Mutating a minibinder against Archangium phosphoribosylglycinamide formyltransferase

A phenylalanine in a loop is the landmark of this site on phosphoribosylglycinamide formyltransferase from Archangium. All structures and binding verdicts here were computed, not measured.

Target sequence: MSDAHLERLRPLCLAFPEARETTTFGNPTFQAGTKTFAVLDSYKGTRCLAFKVTPEEQDLLCQQERFFVAPYTGKNGWTCLRLDGKKVDWKEVRQLLERSYRLVALKRMLAALDGAPPAPTRKRATR

Starting minibinder, 66 residues: SREYMRKVFDLFMKKFGAEELLQGAGMPPDRADEVTFETVMADPDMAGLVMYVADKHGLLEEAARQ

Computed backbone of the complex, before any changes:
Amino acid sequence: MSDAHLERLRPLCLAFPEARETTTFGNPTFQAGTKTFAVLDSYKGTRCLAFKVTPEEQDLLCQQERFFVAPYTGKNGWTCLRLDGKKVDWKEVRQLLERSYRLVALKRMLAALDGAPPAPTRKRATR
Amino acid sequence: SREYMRKVFDLFMKKFGAEELLQGAGMPPDRADEVTFETVMADPDMAGLVMYVADKHGLLEEAARQ
């Protein structure tokens, strides 16, 4: 069965170094190695993206109605973006995913992200 | 209440088990036998995850009926 939010979310999450997809408690879950940075969830009938941010960033985001503090886990930085309302800003989602990834990823993953390739250097000669 | 939380934990463990909790918390699964009520409640990440999932799956309500 097709899930349009998952179809948009999956390539964004999997573009991060060593990112992988799994399922936890029935939800598509994206991990940097073993640590979760994104979950595509439904909470009390609301389709949402769960991600991790700093407490300061959580406070700022949650001034906007499309965000809410994750129940029970929110004190650990978990924050939810509602996906079932108006048009989702997937550029914003990509930025939120990066912030979450950076909070949980190992140093080698961050090095790959920051030193990641490349404006490609094209070789003119094919020999 | 601690008694209520233990009922919630027991229901959670019957439904999902230690390995899925560890995976959801981003922890190695080789420690499943060491997951107990006491170790989970001492770890805010695991405790929060148990409560979140239990709420979604009606286990808070079920525990209250016991």
């Amino acid at each position: 069965m097709s899930d349009a939010h998952l179809e948009r979310l999956r390539p964004l999450c999997l573009a991060f170094p060593e990112a992988r997809e799994t399922t936890t408690f029935g939800n598509p879950t994206f991990q940097a190695g073993t640590k979760t940075f994104a979950v595509l969830d439904s909470y009390k009938g609301t389709r949402c993206l769960a991600f991790k941010v700093t407490p300061e960033e959580q406070d700022l985001l949650c001034q906007q109605e499309r965000f809410f503090v994750a129940p029970y886990t929110g004190k650990n930085g978990w924050t939810c973006l509602r996906l079932d309302g108006k048009k989702v800003d997937w550029k914003e989602v990509r930025q939120l995913l990066e912030r979450s990834y950076r909070l949980v990823a190992l140093k080698r993953m961050l090095a790959a992200l920051d030193g990641a390739p490349p404006a490609p250097t094209r070789k003119r000669a094919t020999r | 209440s601690r008694e209520y939380m233990r009922k919630v934990f027991d229901l959670f463990m019957k439904k999902f088990g230690a390995e899925e909790l560890l995976q959801g918390a981003g922890m190695p699964p080789d420690r499943a036998d060491e997951v107990t009520f006491e170790t989970v409640m001492a770890d805010p990440d695991m405790a929060g995850l148990v409560m979140y999932v239990a709420d979604k799956h009606g286990l808070l309500e079920e525990a209250a009926r016991q």

That phenylalanine, target Phe25, was initially surrounded by binder Phe12 and Phe16 from helix 1, Glu20 from helix 2, and Leu49 and Val53 from helix 4. Helix 4 also faced a more polar patch around target Asp41, Tyr43 and Tyr72. The starting binder served as the first running best.

1. Glu20Lys+Asp55Arg reversed two charges. Binder Glu20 had rested against target Phe25 and hydrogen-bonded to its backbone, while Asp55 had hydrogen-bonded to target Tyr43 and Tyr72 and formed a salt bridge with Lys44. Per the model, binding moved sharply downward relative to the running best. No reliable pose emerged, and the two mutations could not be judged separately.

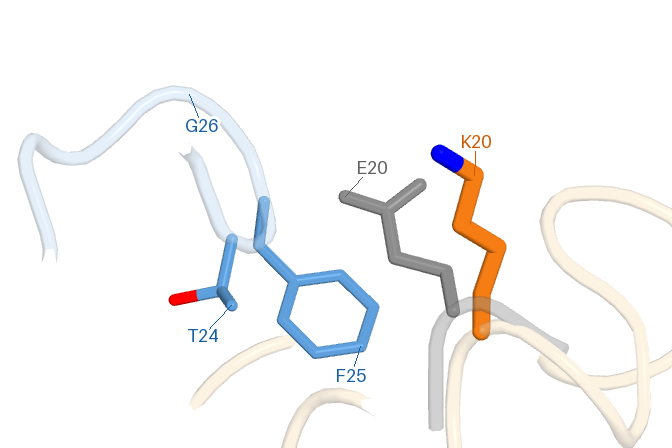
Glu20Lys, with the old side chain gray, the new one orange, and target Thr24, Phe25 and Gly26 blue. Here and below, any dashes link polar atoms that lie close in one sampled model; the discussion ignores those that don't recur across predictions.

2. Gly48Phe+Lys56Leu changed helix 4, where Gly48 had grazed target Tyr72 and Thr73, and Lys56 had paired with target Asp41, bonded to the Ser42 backbone and leaned on Tyr43. Carrying both, the binder formed a far weaker predicted interaction than the running best. It could not be placed with confidence; crowding at position 48 or the missing charge at 56 might have been responsible.

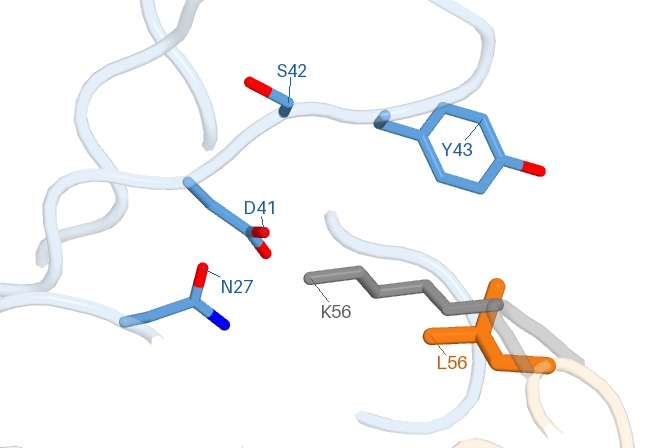
Lys56Leu beside target Asn27, Asp41, Ser42 and Tyr43.

3. Phe12Tyr added a hydroxyl to a helix 1 ring that lay against target Phe25. The binder with this mutation underperformed the running best in the prediction. Tyr12 still met target Phe25, so the contacts did not explain the loss, although a hydroxyl can be costly to bury among hydrophobic side chains.

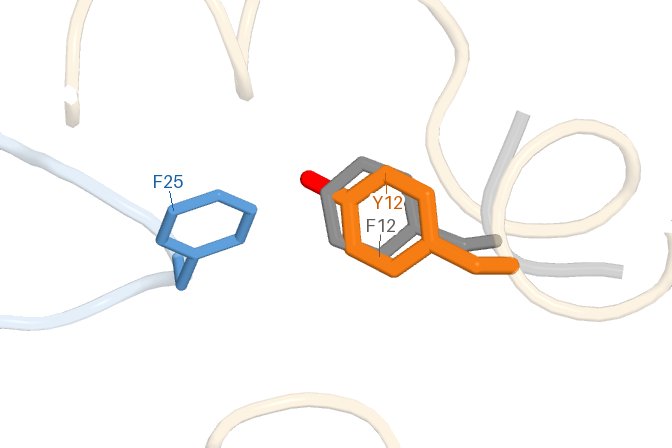
Phe12Tyr next to target Phe25.

4. Tyr52Trp+Asp55Gln altered the face of helix 4. Tyr52 had hydrogen-bonded to target Asp41 and nestled against Tyr43, Pro71 and Tyr72; Asp55 had engaged target Tyr43, Lys44 and Tyr72. Introducing the pair lowered predicted binding. Trp52 reproduced the tyrosine's contacts, while Gln55 only rested on target Tyr72. Either the bigger ring or the lost polar bonds could have mattered.

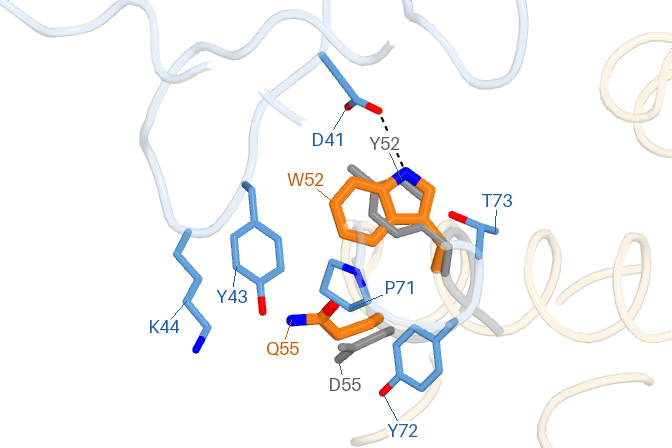
Tyr52Trp+Asp55Gln among target Asp41, Tyr43, Lys44 and Tyr72.

5. Lys56Arg kept the positive charge of the lysine that reached target Asp41, Ser42 and Tyr43. This mutation tended to worsen modelled binding. Arg56 bonded instead to target Asn27 and the Phe25 backbone, giving up the salt bridge. Charge alone was apparently insufficient, and lysine's shape probably placed it better.

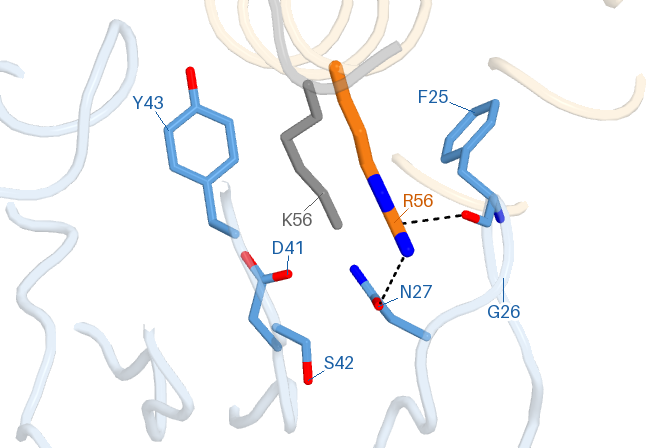
Lys56Arg with target Phe25, Asn27, Asp41 and Tyr43.

6. Glu20Tyr put an aromatic ring where helix 2 had hydrogen-bonded to the backbone of target Phe25. For this design, computed binding was lower. Tyr20 touched Phe25 without that bond, binder Phe12 and Phe16 came off the target ring, and binder Gln23 lost its bond to target Thr22. The bulky ring seemed to have shifted the binder's seating.

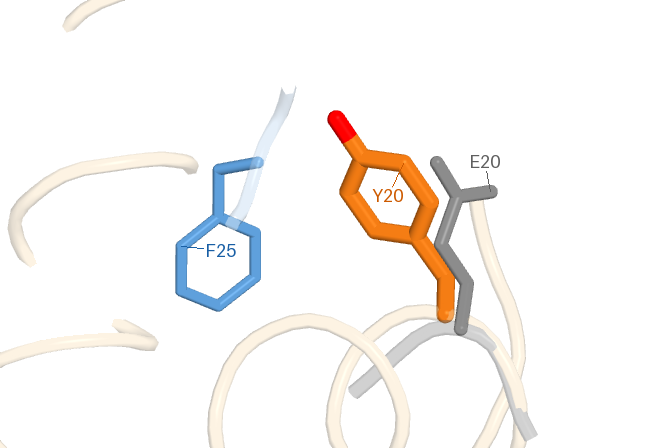
Glu20Tyr near target Phe25, with the old binder laid onto the new pose.

7. Asp55Glu lengthened the helix 4 acid that contacted target Tyr43, Lys44 and Tyr72. Per the model, binding moved neither clearly up nor down, and the running best stayed. Glu55 kept the hydrogen bonds to the target tyrosines but lost the Lys44 salt bridge, suggesting that this bridge contributed little.

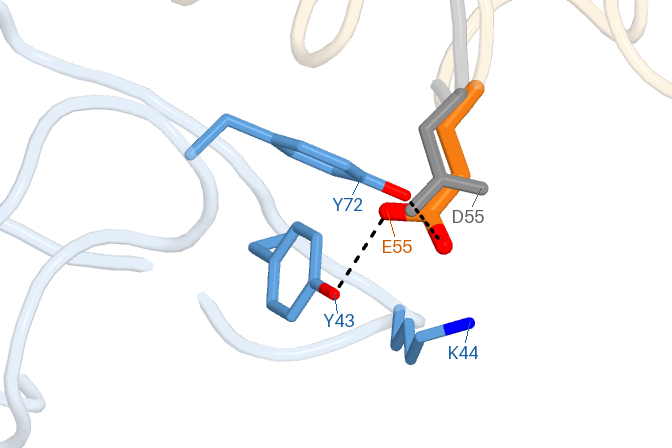
Asp55Glu beside target Tyr43, Lys44 and Tyr72.

8. Phe16Met+Val53Glu replaced two hydrophobic neighbours of target Phe25. Carrying them, the binder formed a predicted interaction that roughly matched the running best, and they were not kept. Both new side chains still lay against Phe25, though Glu53 came near the like charge of target Asp41. Their flexible carbon stems may have supplied enough nonpolar surface.

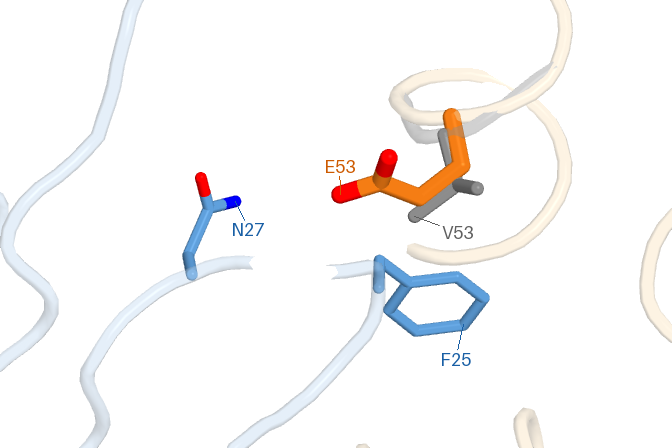
Val53Glu with target Phe25 and Asn27.

9. Tyr52Asp put a short acid in place of the ring that had bonded to target Asp41 and touched Tyr43, Pro71 and Tyr72. This binder was predicted to outbind the running best and took its place. Asp52 hydrogen-bonded to target Tyr43 and sat against Tyr43 and Tyr72, while binder Asp55 lost its links to target Tyr43 and Lys44. A better fit beside the tyrosines perhaps outweighed repulsion from nearby target Asp41, but the contacts did not fully explain the gain.

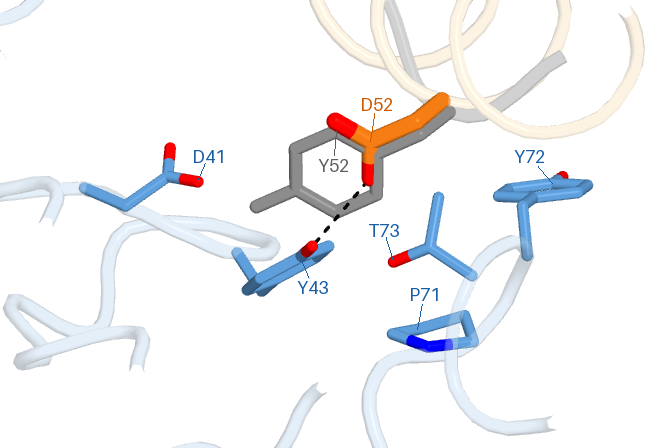
Tyr52Asp among target Asp41, Tyr43, Pro71 and Tyr72.

10. Glu20Gln, made with Asp52 now in place, neutralized the side chain that held the backbone of target Phe25. Introducing it lowered expected binding. Gln20 stayed against Phe25 but made no hydrogen bond, possibly because an amide is a weaker acceptor than a carboxylate and holds such a bond less consistently.

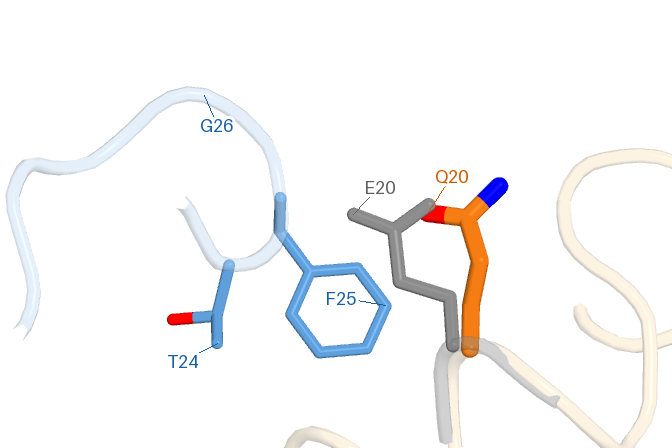
Glu20Gln beside target Thr24, Phe25 and Gly26.

11. Leu49Gly removed a helix 4 side chain that pressed on target Phe25. This mutation worsened modelled binding greatly. Gly49 merely brushed target Thr73. Lost hydrophobic packing was a likely cause, and glycine may also have loosened the helix.

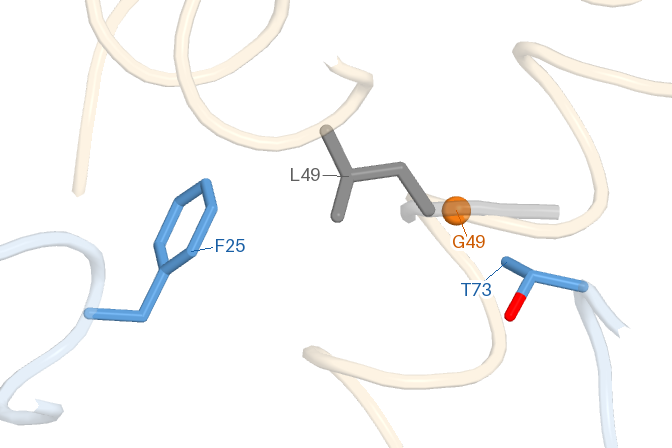
Leu49Gly with target Phe25 and Thr73.

12. Met13Leu+Glu20Gln changed a helix 1 methionine with no lasting target contact, along with the glutamate bonded to target Phe25. For this pair, predicted binding was lower. Leu13 likewise made no consistent contact, and Gln20 retained both the packing and the backbone bond this time. A missing hydrogen bond therefore could not account for both glutamine results.

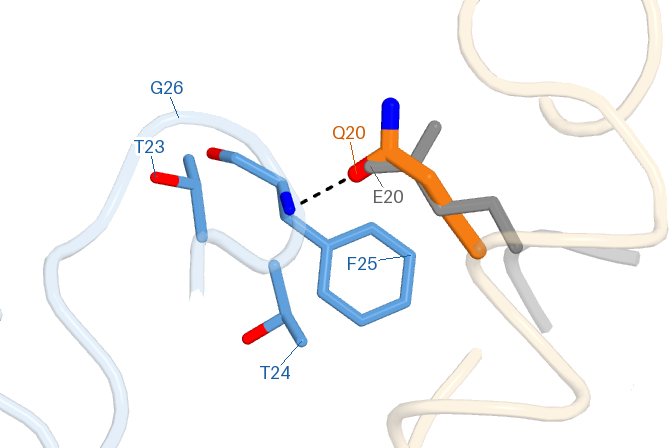
Glu20Gln near target Thr23, Thr24, Phe25 and Gly26.

13. Leu49Arg+Asp55Arg placed arginines where helix 4 had leaned on target Phe25 and hydrogen-bonded to target Tyr72, respectively. Per the model, binding fell far below the running best. No dependable complex was obtained. Burying a charge at position 49 or bringing one near target Lys44 could each have hurt.

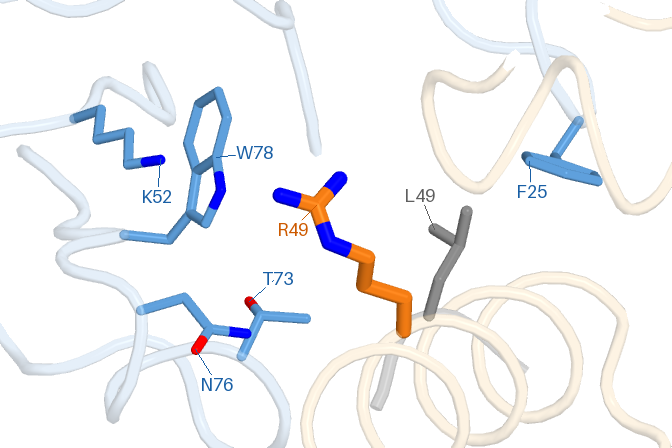
Leu49Arg laid onto the earlier design's pose, with target Phe25, Lys52, Thr73, Asn76 and Trp78.

14. Asp52His returned a ring to the position that bonded to target Tyr43 and touched Tyr72. Carrying it, the binder formed a weaker computed interaction than the running best. His52 bonded to target Asp41 and the Pro71 backbone and contacted Tyr43, Tyr72 and Thr73. Binder Asp55 regained target Tyr43 and Lys44 but lost its Tyr72 bond. The arrangement resembled that of the original tyrosine, hinting that rings suited this spot less well.

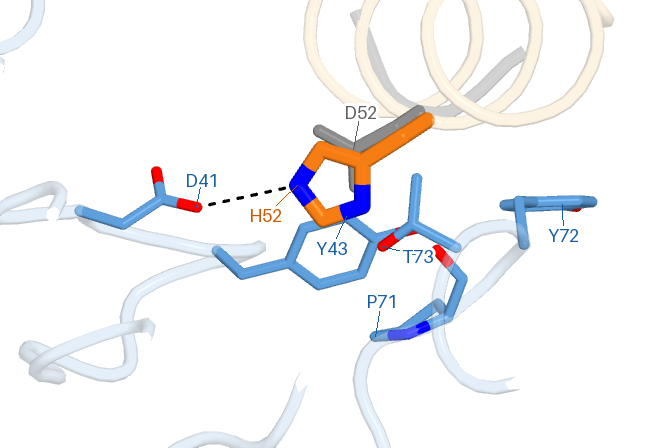
Asp52His among target Asp41, Tyr43, Pro71, Tyr72 and Thr73.

15. Lys56Gln took the charge from the residue that paired with target Asp41 and, in this background, hydrogen-bonded to Tyr43. The binder was predicted to underperform the running best by a wide margin. Gln56 hydrogen-bonded to target Asn27 and Asp41, binder Asp52 gained bonds to target Tyr72 and Thr73, and binder Asp55 lost its Tyr72 bond. Neutral bonds apparently could not replace the salt bridge.

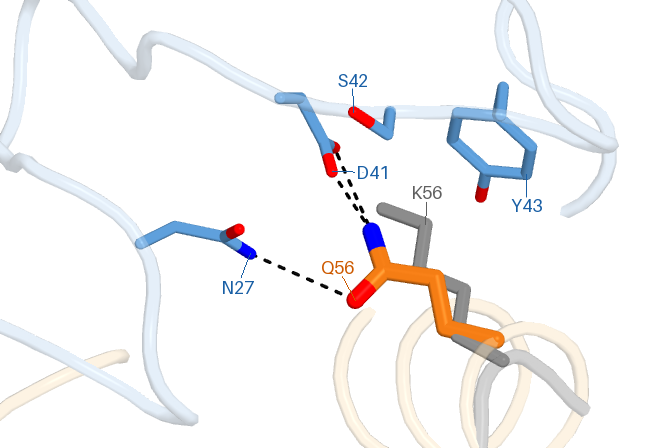
Lys56Gln beside target Asn27, Asp41, Ser42 and Tyr43.

16. Glu20Gln+Gly24Leu changed successive turns of helix 2. Glu20 had held the target Phe25 backbone, while Gly24 had only skimmed target Thr24, Phe25 and Thr36. For this design, predicted binding was much higher, and it became the running best. Leu24 settled against those same target residues and bonded to Thr36 through its own backbone. Gln20 kept the bond to target Phe25, and binder Leu49 shifted from Phe25 to target Thr73. Since Glu20Gln alone had hurt, the gain probably came from leucine filling empty space.

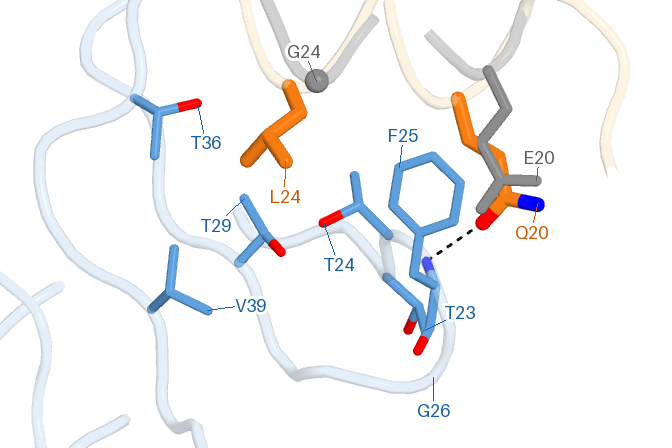
Glu20Gln+Gly24Leu with target Thr24, Phe25, Thr29, Thr36 and Val39.

17. Gly26Ser+Met51Val changed a binder loop glycine whose backbone bonded to target Lys35, and a helix 4 methionine lying on target Tyr72. Introducing them lowered predicted binding steeply. Ser26 bonded to the backbones of target Thr34 and Thr36 and touched Lys35, while Val51 still met target Tyr72. The loop may have needed glycine's flexibility, or valine may have suited the helix poorly; the design could not distinguish these.

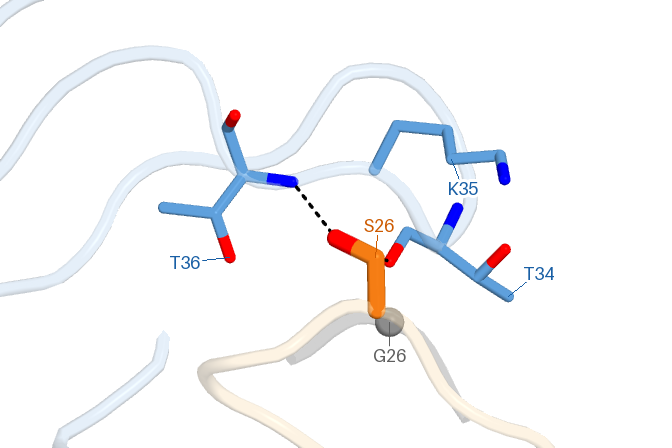
Gly26Ser beside target Thr34, Lys35 and Thr36.

The best overall was design 16, carrying Glu20Gln+Gly24Leu+Tyr52Asp. Its interface was modelled with confidence, and its predicted binding was far better than that of the start.

Final sequence: SREYMRKVFDLFMKKFGAEQLLQLAGMPPDRADEVTFETVMADPDMAGLVMDVADKHGLLEEAARQ

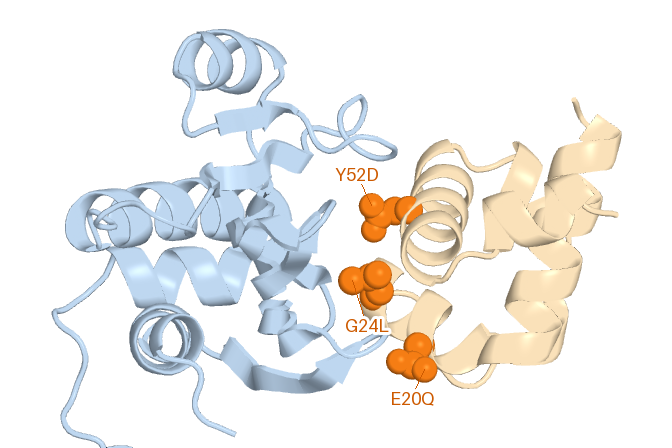
The final complex, with the target pale blue, the binder pale orange, and the side chains of Glu20Gln+Gly24Leu+Tyr52Asp as orange spheres.

Around target Phe25, the predictions favored a largely hydrophobic cradle of binder Phe12, Phe16, Val53 and Leu24, with that leucine also covering target Thr24 and Thr36. Positions 16 and 53 tolerated a joint change to flexible side chains, whereas tyrosine at 12 or 20 and glycine at 49 were disfavored. Position 20 did better as glutamate in a direct comparison. Leu24 was only tested alongside Gln20, so the glutamine should not be taken as an improvement in itself.

At the polar patch, the predictions favored lysine at binder position 56, facing target Asp41, and aspartate rather than a ring at 52, beside target Tyr43 and Tyr72. Either acid served at 55. Arginine there, phenylalanine at 48, serine at 26 and valine at 51 appeared only in pairs with much weaker predicted binding, so they warrant caution without being proven culprits. Overall, the models favored filling the space beside target Phe25, keeping binder Leu49, and avoiding any change that gives up the lysine salt bridge to target Asp41.